The target is a bacterial mitomycin resistance protein, and the binder is a nanobody of 113 residues.

Target sequence: MQLANVGPATAGDLLLLGIRSLSELRGRDAFELYDALCRKTRERHDPCVIDVFLALVDHANGAPERPWWTYTAERKRLTARRAAGKPRR

Starting nanobody: DVQLVESGGGLVQPGGSLRLSCAASESIPKDELMAWYRQGPGEQRELVAVILTERFIFYADSVKGRFTISRDNAKNMVYLLMSNLRPEDTAVYYCNRGGDRPWGQGTQVTVSS

The site combines helical residues of the target (Ala11, Gly12, Leu14, Leu15, Leu22, Ser23, Glu24, Val52, Leu56) with loop residues (Ala4, Asn5, Ala9, Thr10, Ile19, Arg20, Ser21, Glu65). All structures and binding effects here come from computation, not measurement. Numbering is sequential along each chain and follows no antibody scheme. Every mutation is in the nanobody, and each trial is compared with the template, the best design so far.

Problem: Is the predicted effect of Phe58→Leu on affinity positive, negative, or null?

Solution: Strongly negative. In CDR2, Phe58 lies against the target's Thr10, Ala11 and Gly12. Leucine reaches only Thr10, and the binder's Val50 also loses contact with target Leu15. A flat ring probably covers these small residues better than a branched chain can. Phe58 stays.

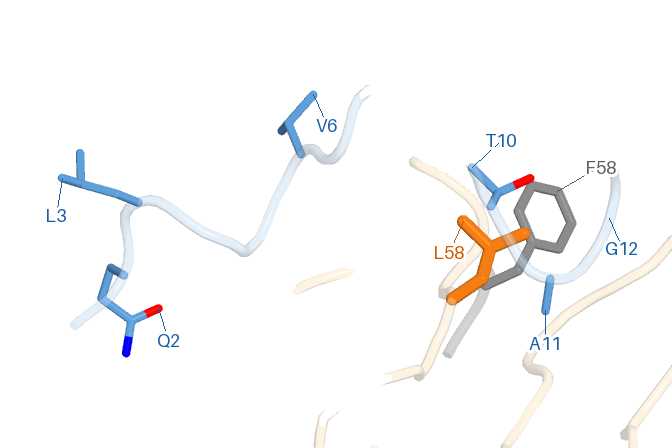
Phe58→Leu near target Thr10, Ala11 and Gly12, with the old side chain gray, the new one orange and target residues blue. In every panel, a dashed line is a polar contact in that particular model; the text goes by what most predictions agree on, which may be fewer bonds.

Problem: Could Arg55→Gly/Phe56→Asn give the binder a tighter hold on the target?

Solution: No, the predicted hold is far looser. In the template's CDR2, Arg55 rests against target Glu65, while Phe56 sits among the target's Ala9, Thr10, Ala11, Leu14, Val52 and Leu56. The variant cannot be placed reliably, so its contacts are unknown. Taking a ring out of a largely hydrophobic pocket is a plausible cause, but this trial cannot separate the mutations. Neither is kept.

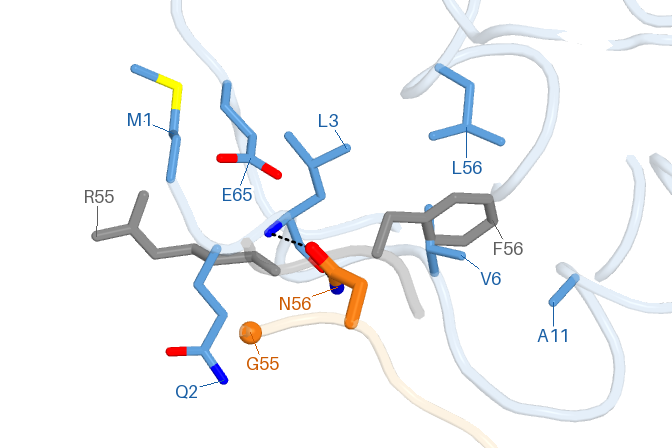
Arg55→Gly/Phe56→Asn, with target residues including Ala11, Leu56 and Glu65.

Problem: Can you tell me whether Arg55→His improves the affinity of this binder?

Solution: Yes, predicted affinity improves. Histidine lies against target Glu65 just as arginine does, so the contacts do not explain the gain. Evidently, an acidic neighbour does not make arginine the best choice by default. His55 enters the template.

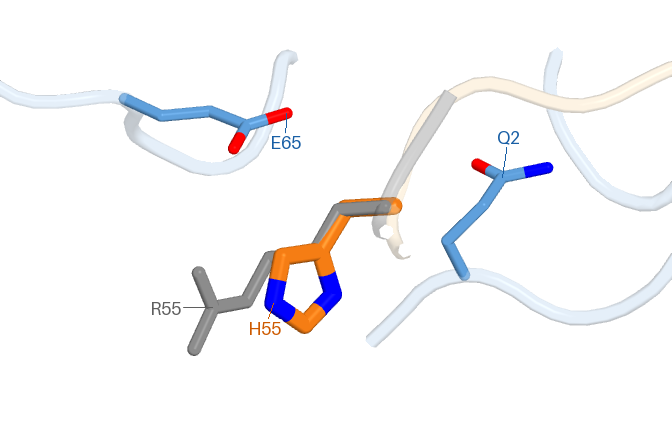
Arg55→His, with target Gln2 and Glu65.

Problem: If we make Phe56→Asn on its own, do we lose affinity?

Solution: Yes, predicted affinity falls. Asparagine still touches the target's Thr10 and Leu56 and forms a hydrogen bond to the backbone of Ala11, but gives up packing against Ala9, Ala11, Leu14 and Val52. The binder's Tyr59 also lets go of target Ala4 and Asn5. A new hydrogen bond seems poor payment for the lost hydrophobic surface, and Phe56 remains.

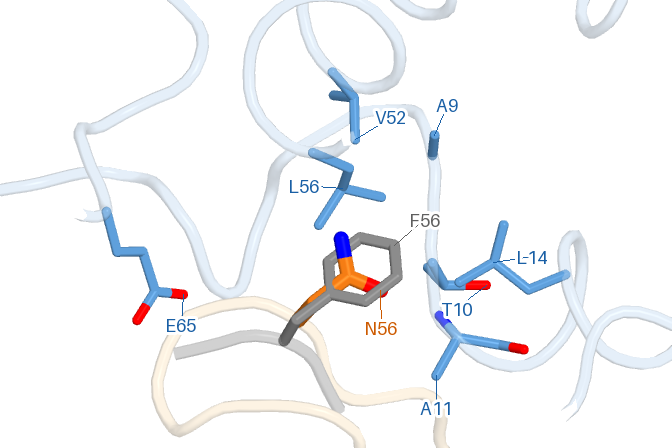
Phe56→Asn among target Ala9, Thr10, Ala11, Leu14, Val52 and Leu56.

Problem: Good or bad for binding: Phe58→Tyr?

Solution: Neither, according to the prediction. Tyrosine covers the target's Thr10, Ala11 and Gly12 as phenylalanine does. Set beside the leucine result, this suggests that the ring is what matters and that the hydroxyl is merely tolerated. The template keeps Phe58.

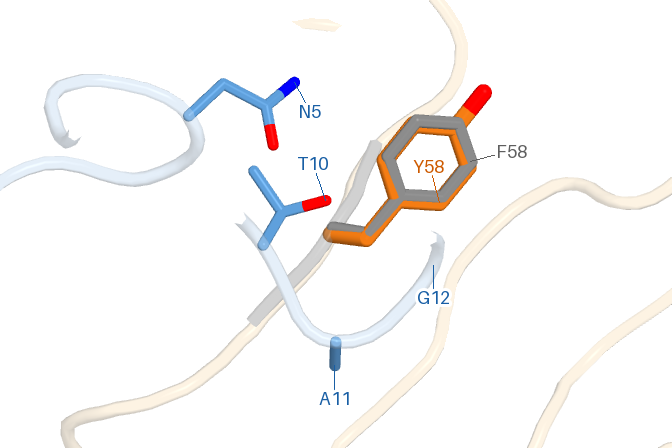
Phe58→Tyr, with target Asn5, Thr10, Ala11 and Gly12.

Problem: Is the computed effect of Glu32→Trp/Ile57→Thr positive, negative, or null?

Solution: Positive. In CDR1, position 32 only grazes the target's Arg20 and Ser21, whether it is glutamate or tryptophan. In CDR2, Ile57 just brushes target Asn5, Thr10 and Ala11, whereas Thr57 forms a backbone-to-backbone hydrogen bond with Ala11. The binder's Arg97 gains a backbone hydrogen bond to target Arg20, although this brings like charges close, and a few contacts elsewhere lapse. The added bonds may help, but neither mutation can take the credit alone. Both join the template.

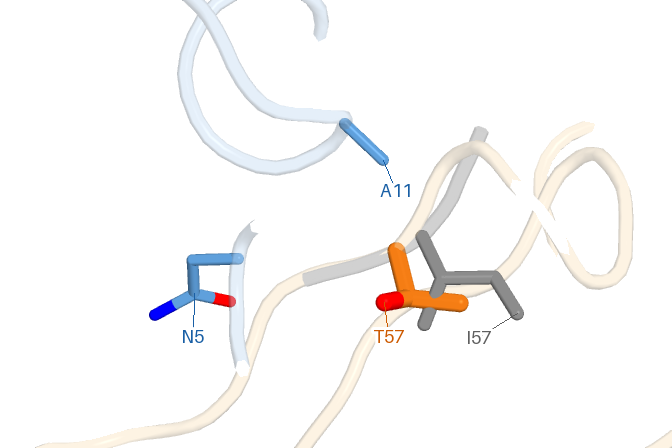
Ile57→Thr, with target Asn5 and Ala11.

Problem: Could Lys30→Ser tighten the binder's hold?

Solution: No, the modelled hold stays similar. Neither lysine nor serine at this CDR1 position makes lasting contact with the target, which probably explains the indifference. A few contacts shift elsewhere with no net benefit, and Lys30 stays.

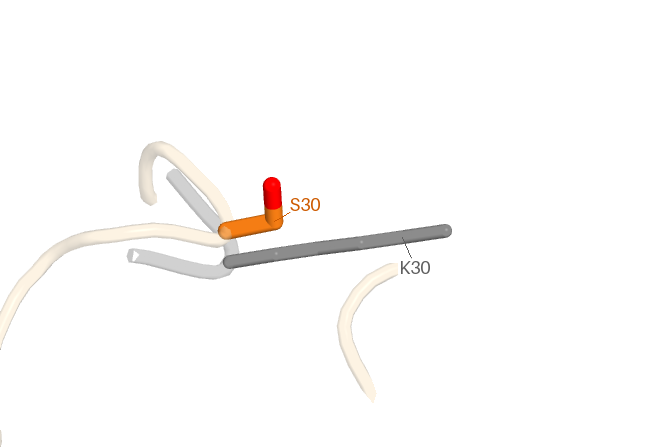
Lys30→Ser, with no target residue near enough to be drawn.

Problem: Would you say that Phe56→Asn/Asp100→Glu improves affinity?

Solution: No, predicted affinity drops. Asn56 again bonds to the backbone of target Ala11 but loses the ring's packing, and the binder's Thr57 loses its own bond to Ala11. In CDR3, Asp100 forms a salt bridge with target Arg20, while the longer glutamate merely rests against it. Phe56→Asn is already unfavourable alone, so we cannot tell what Glu100 costs, if anything. Both are set aside.

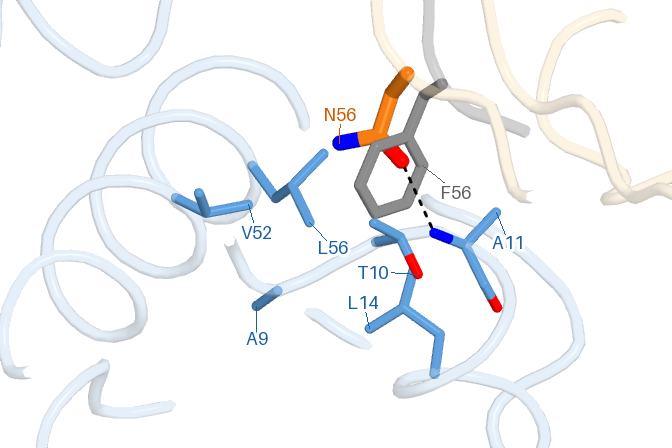
Phe56→Asn, with target Ala9, Thr10, Ala11, Leu14, Val52 and Leu56.

Problem: If we make Gly99→Asp, do we lose affinity?

Solution: No, we are predicted to gain it. Gly99 in CDR3 has no stable contact with the target, but aspartate forms a salt bridge with target Arg20, giving that positive side chain an acidic partner in addition to the binder's Asp100. This pairing probably accounts for the gain, which comes even though the binder's Leu33 and Val50 slip off target Leu15. Asp99 is carried forward.

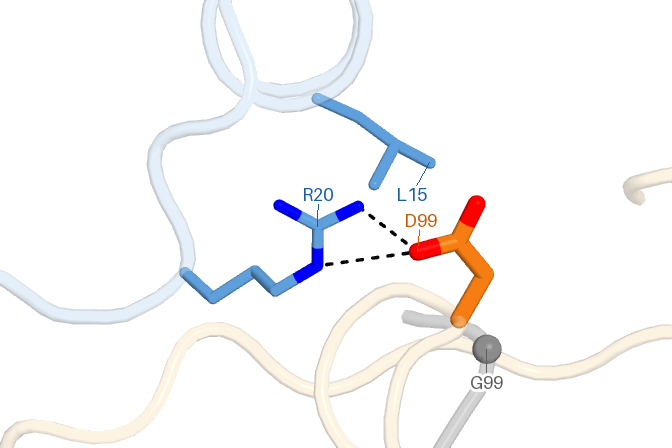
Gly99→Asp, with target Leu15 and Arg20.

Problem: Good or bad for binding: Asp31→Ile?

Solution: Very bad, by the prediction. Asp31 in CDR1 lies against target Leu22 and bonds with it backbone to backbone. It also forms hydrogen bonds to both the backbone and the side chain of target Ser23. Isoleucine's side chain cannot form hydrogen bonds, and the variant has no dependable binding position. The loop may rely on this polar anchor, so Asp31 stays.

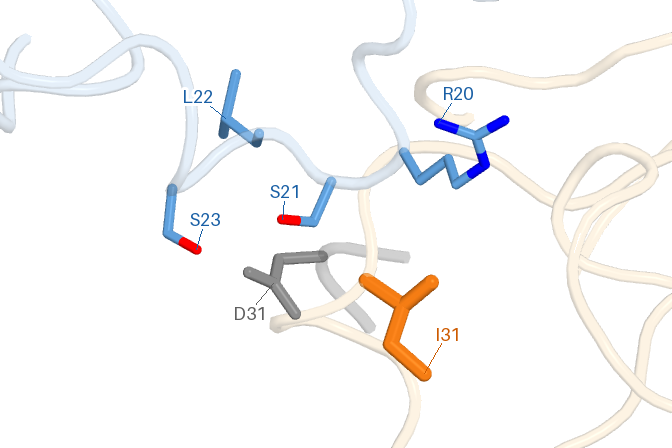
Asp31→Ile, overlaid on the template's pose, with target Arg20, Ser21, Leu22 and Ser23.

Problem: Is the expected effect of Val50→Leu/Arg97→Gln on affinity positive, negative, or null?

Solution: Negative. In CDR2, Val50 touches target Ala11, and leucine reaches Leu15 as well, but the binder's framework residue Leu47 loses Leu15 and its Leu33 loses target Leu14. In CDR3, Gln97 preserves arginine's packing and hydrogen bond with target Arg20 but, being neutral, forfeits the salt bridge to target Glu24. Either the lost charge pair or the rearranged packing could be responsible. The template is unchanged.

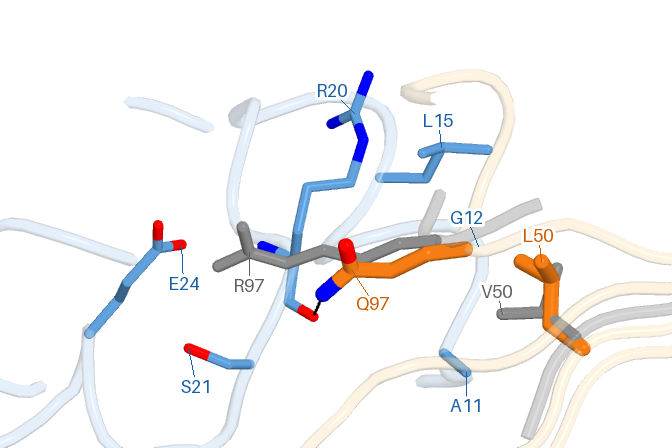
Val50→Leu/Arg97→Gln, with target residues including Ala11, Leu15, Arg20 and Glu24.

Problem: Could Thr53→Leu give the binder a tighter hold?

Solution: No, a looser hold is predicted. Thr53 in CDR2 both touches target Glu65 and forms a hydrogen bond with it. Leucine touches the target's Glu65 and His59 but has no hydroxyl to offer, and the binder's Asp31 also loses its bonds to target Ser23. Some new contacts appear elsewhere, yet they apparently cannot replace these polar links. Thr53 is retained.

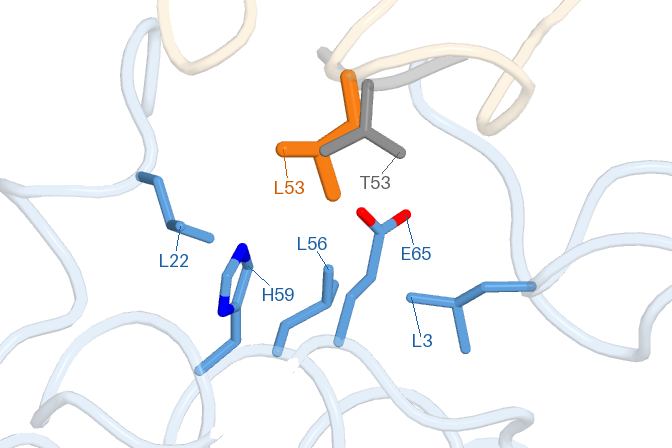
Thr53→Leu, with target residues including Leu56, His59 and Glu65.

Problem: Can you tell me whether Asp31→Arg improves affinity?

Solution: No, computed affinity drops sharply. As with isoleucine, no trustworthy pose emerges to compare with aspartate's grip on the target's Leu22 and Ser23. Arginine is polar, but it is long and positive, and its side chain donates hydrogen bonds where aspartate accepts them. Together, the two substitutions suggest that this spot needs a short acceptor. Asp31 stays.

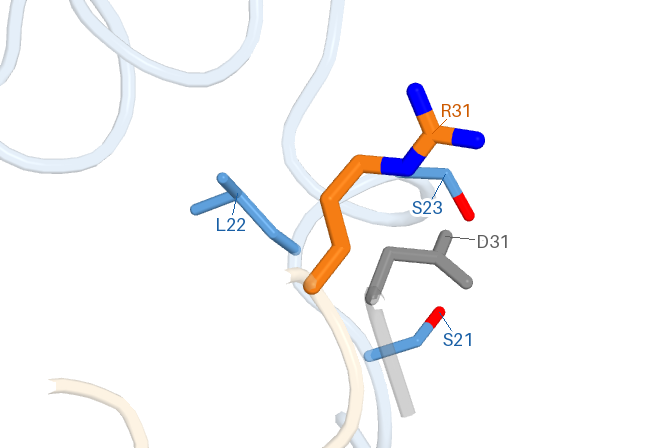
Asp31→Arg, with target Ser21, Leu22 and Ser23.

Problem: If we make Tyr59→Ile, do we lose affinity?

Solution: No, affinity is expected to hold. Both residues at this CDR2 position touch target Ala4 and use their backbone to bond with target Asn5. The ring therefore seems dispensable, since isoleucine makes the same contacts. With nothing gained, the template keeps Tyr59.

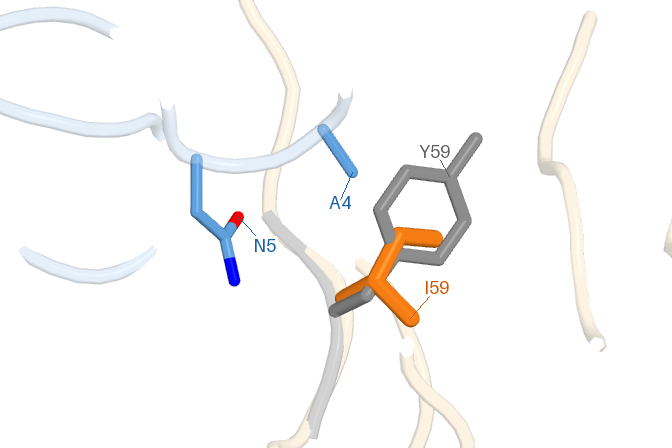
Tyr59→Ile, with target Ala4 and Asn5.

Problem: Good or bad for binding: Glu54→Tyr/His55→Ser?

Solution: Bad, as modelled. Position 54 in CDR2 makes no persistent contact as either residue. Ser55 trades histidine's packing against target Glu65 for a hydrogen bond to it. Further away, the binder's Arg97 loses its packing against target Arg20 and its salt bridge to target Glu24. Those losses may outweigh the new bond, though we cannot say which mutation causes them. Neither is adopted.

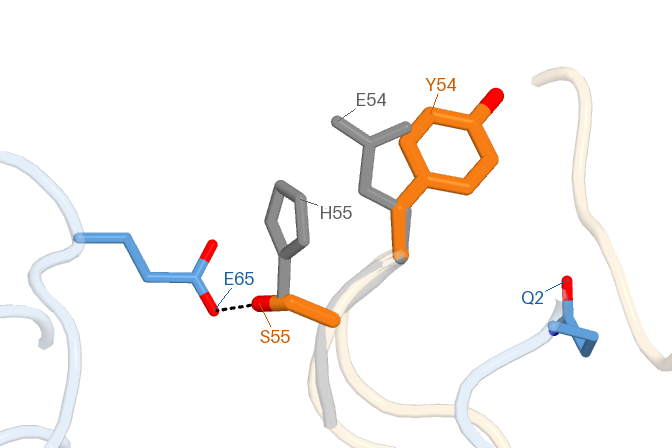
Glu54→Tyr/His55→Ser, with target Gln2 and Glu65.

Problem: Is the predicted effect of Phe56→Leu/Gly98→Glu positive, negative, or null?

Solution: Strongly negative. Leucine at 56 keeps the target's Thr10, Ala11 and Leu56 but misses Ala9, Leu14 and Val52. In CDR3, Gly98 only skims target Leu15 and Arg20, while Glu98 bonds to Arg20 through its backbone, with no salt bridge. The binder's Tyr59 also comes away from target Ala4 and Asn5. An underfilled pocket would fit the asparagine results, but Glu98 may share the blame. Both are discarded.

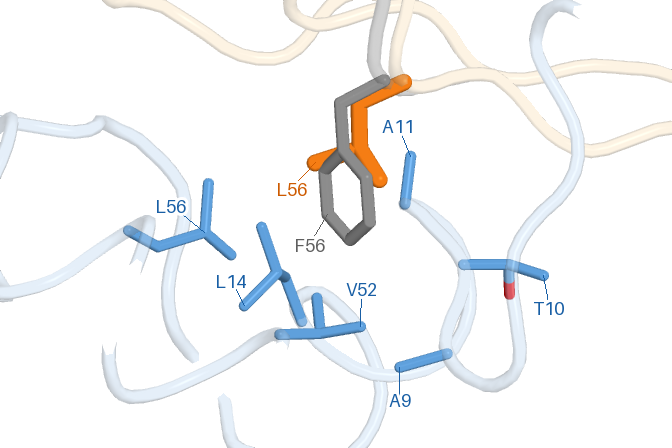
Phe56→Leu among target Ala9, Thr10, Ala11, Leu14, Val52 and Leu56.

The best design overall carries Glu32→Trp/Arg55→His/Ile57→Thr/Gly99→Asp. It is predicted to bind far better than the starting nanobody, and its interface is modelled with confidence.

Final nanobody: DVQLVESGGGLVQPGGSLRLSCAASESIPKDWLMAWYRQGPGEQRELVAVILTEHFTFYADSVKGRFTISRDNAKNMVYLLMSNLRPEDTAVYYCNRGDDRPWGQGTQVTVSS

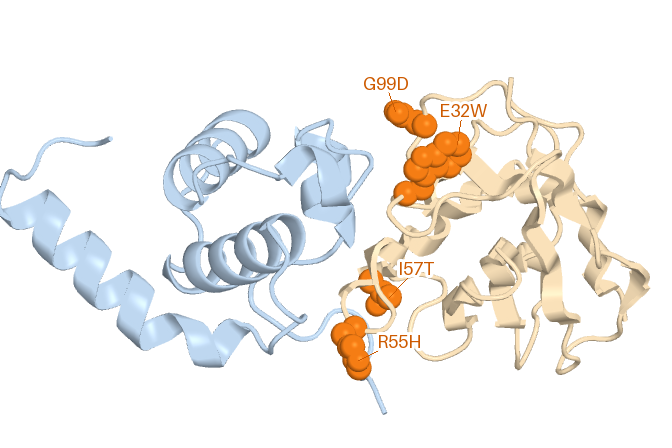
The whole final complex, with the target pale blue, the binder pale orange and the side chains that differ from the start as orange spheres.

What, then, does this target want from a binder? The predictions favor aromatic rings at two CDR2 positions: phenylalanine at 56, filling the pocket around the target's Leu14, Val52 and Leu56, and phenylalanine or tyrosine at 58, covering target Thr10 to Gly12. They favor aspartate at 31 against target Leu22 and Ser23, and threonine at 53 with histidine at 55 beside target Glu65. In CDR3, they favor an aspartate at 99 joining Asp100 at target Arg20. Arg97, which bridges to target Glu24, and the Trp32/Thr57 pair also belong to the favored design, though none is tested alone.

Binder positions 30 and 59 tolerate the substitutions tried. The predictions argue against replacing either ring with a smaller side chain, putting a hydrophobic or long positive residue at 31, and trading the hydroxyl at 53 for nonpolar bulk.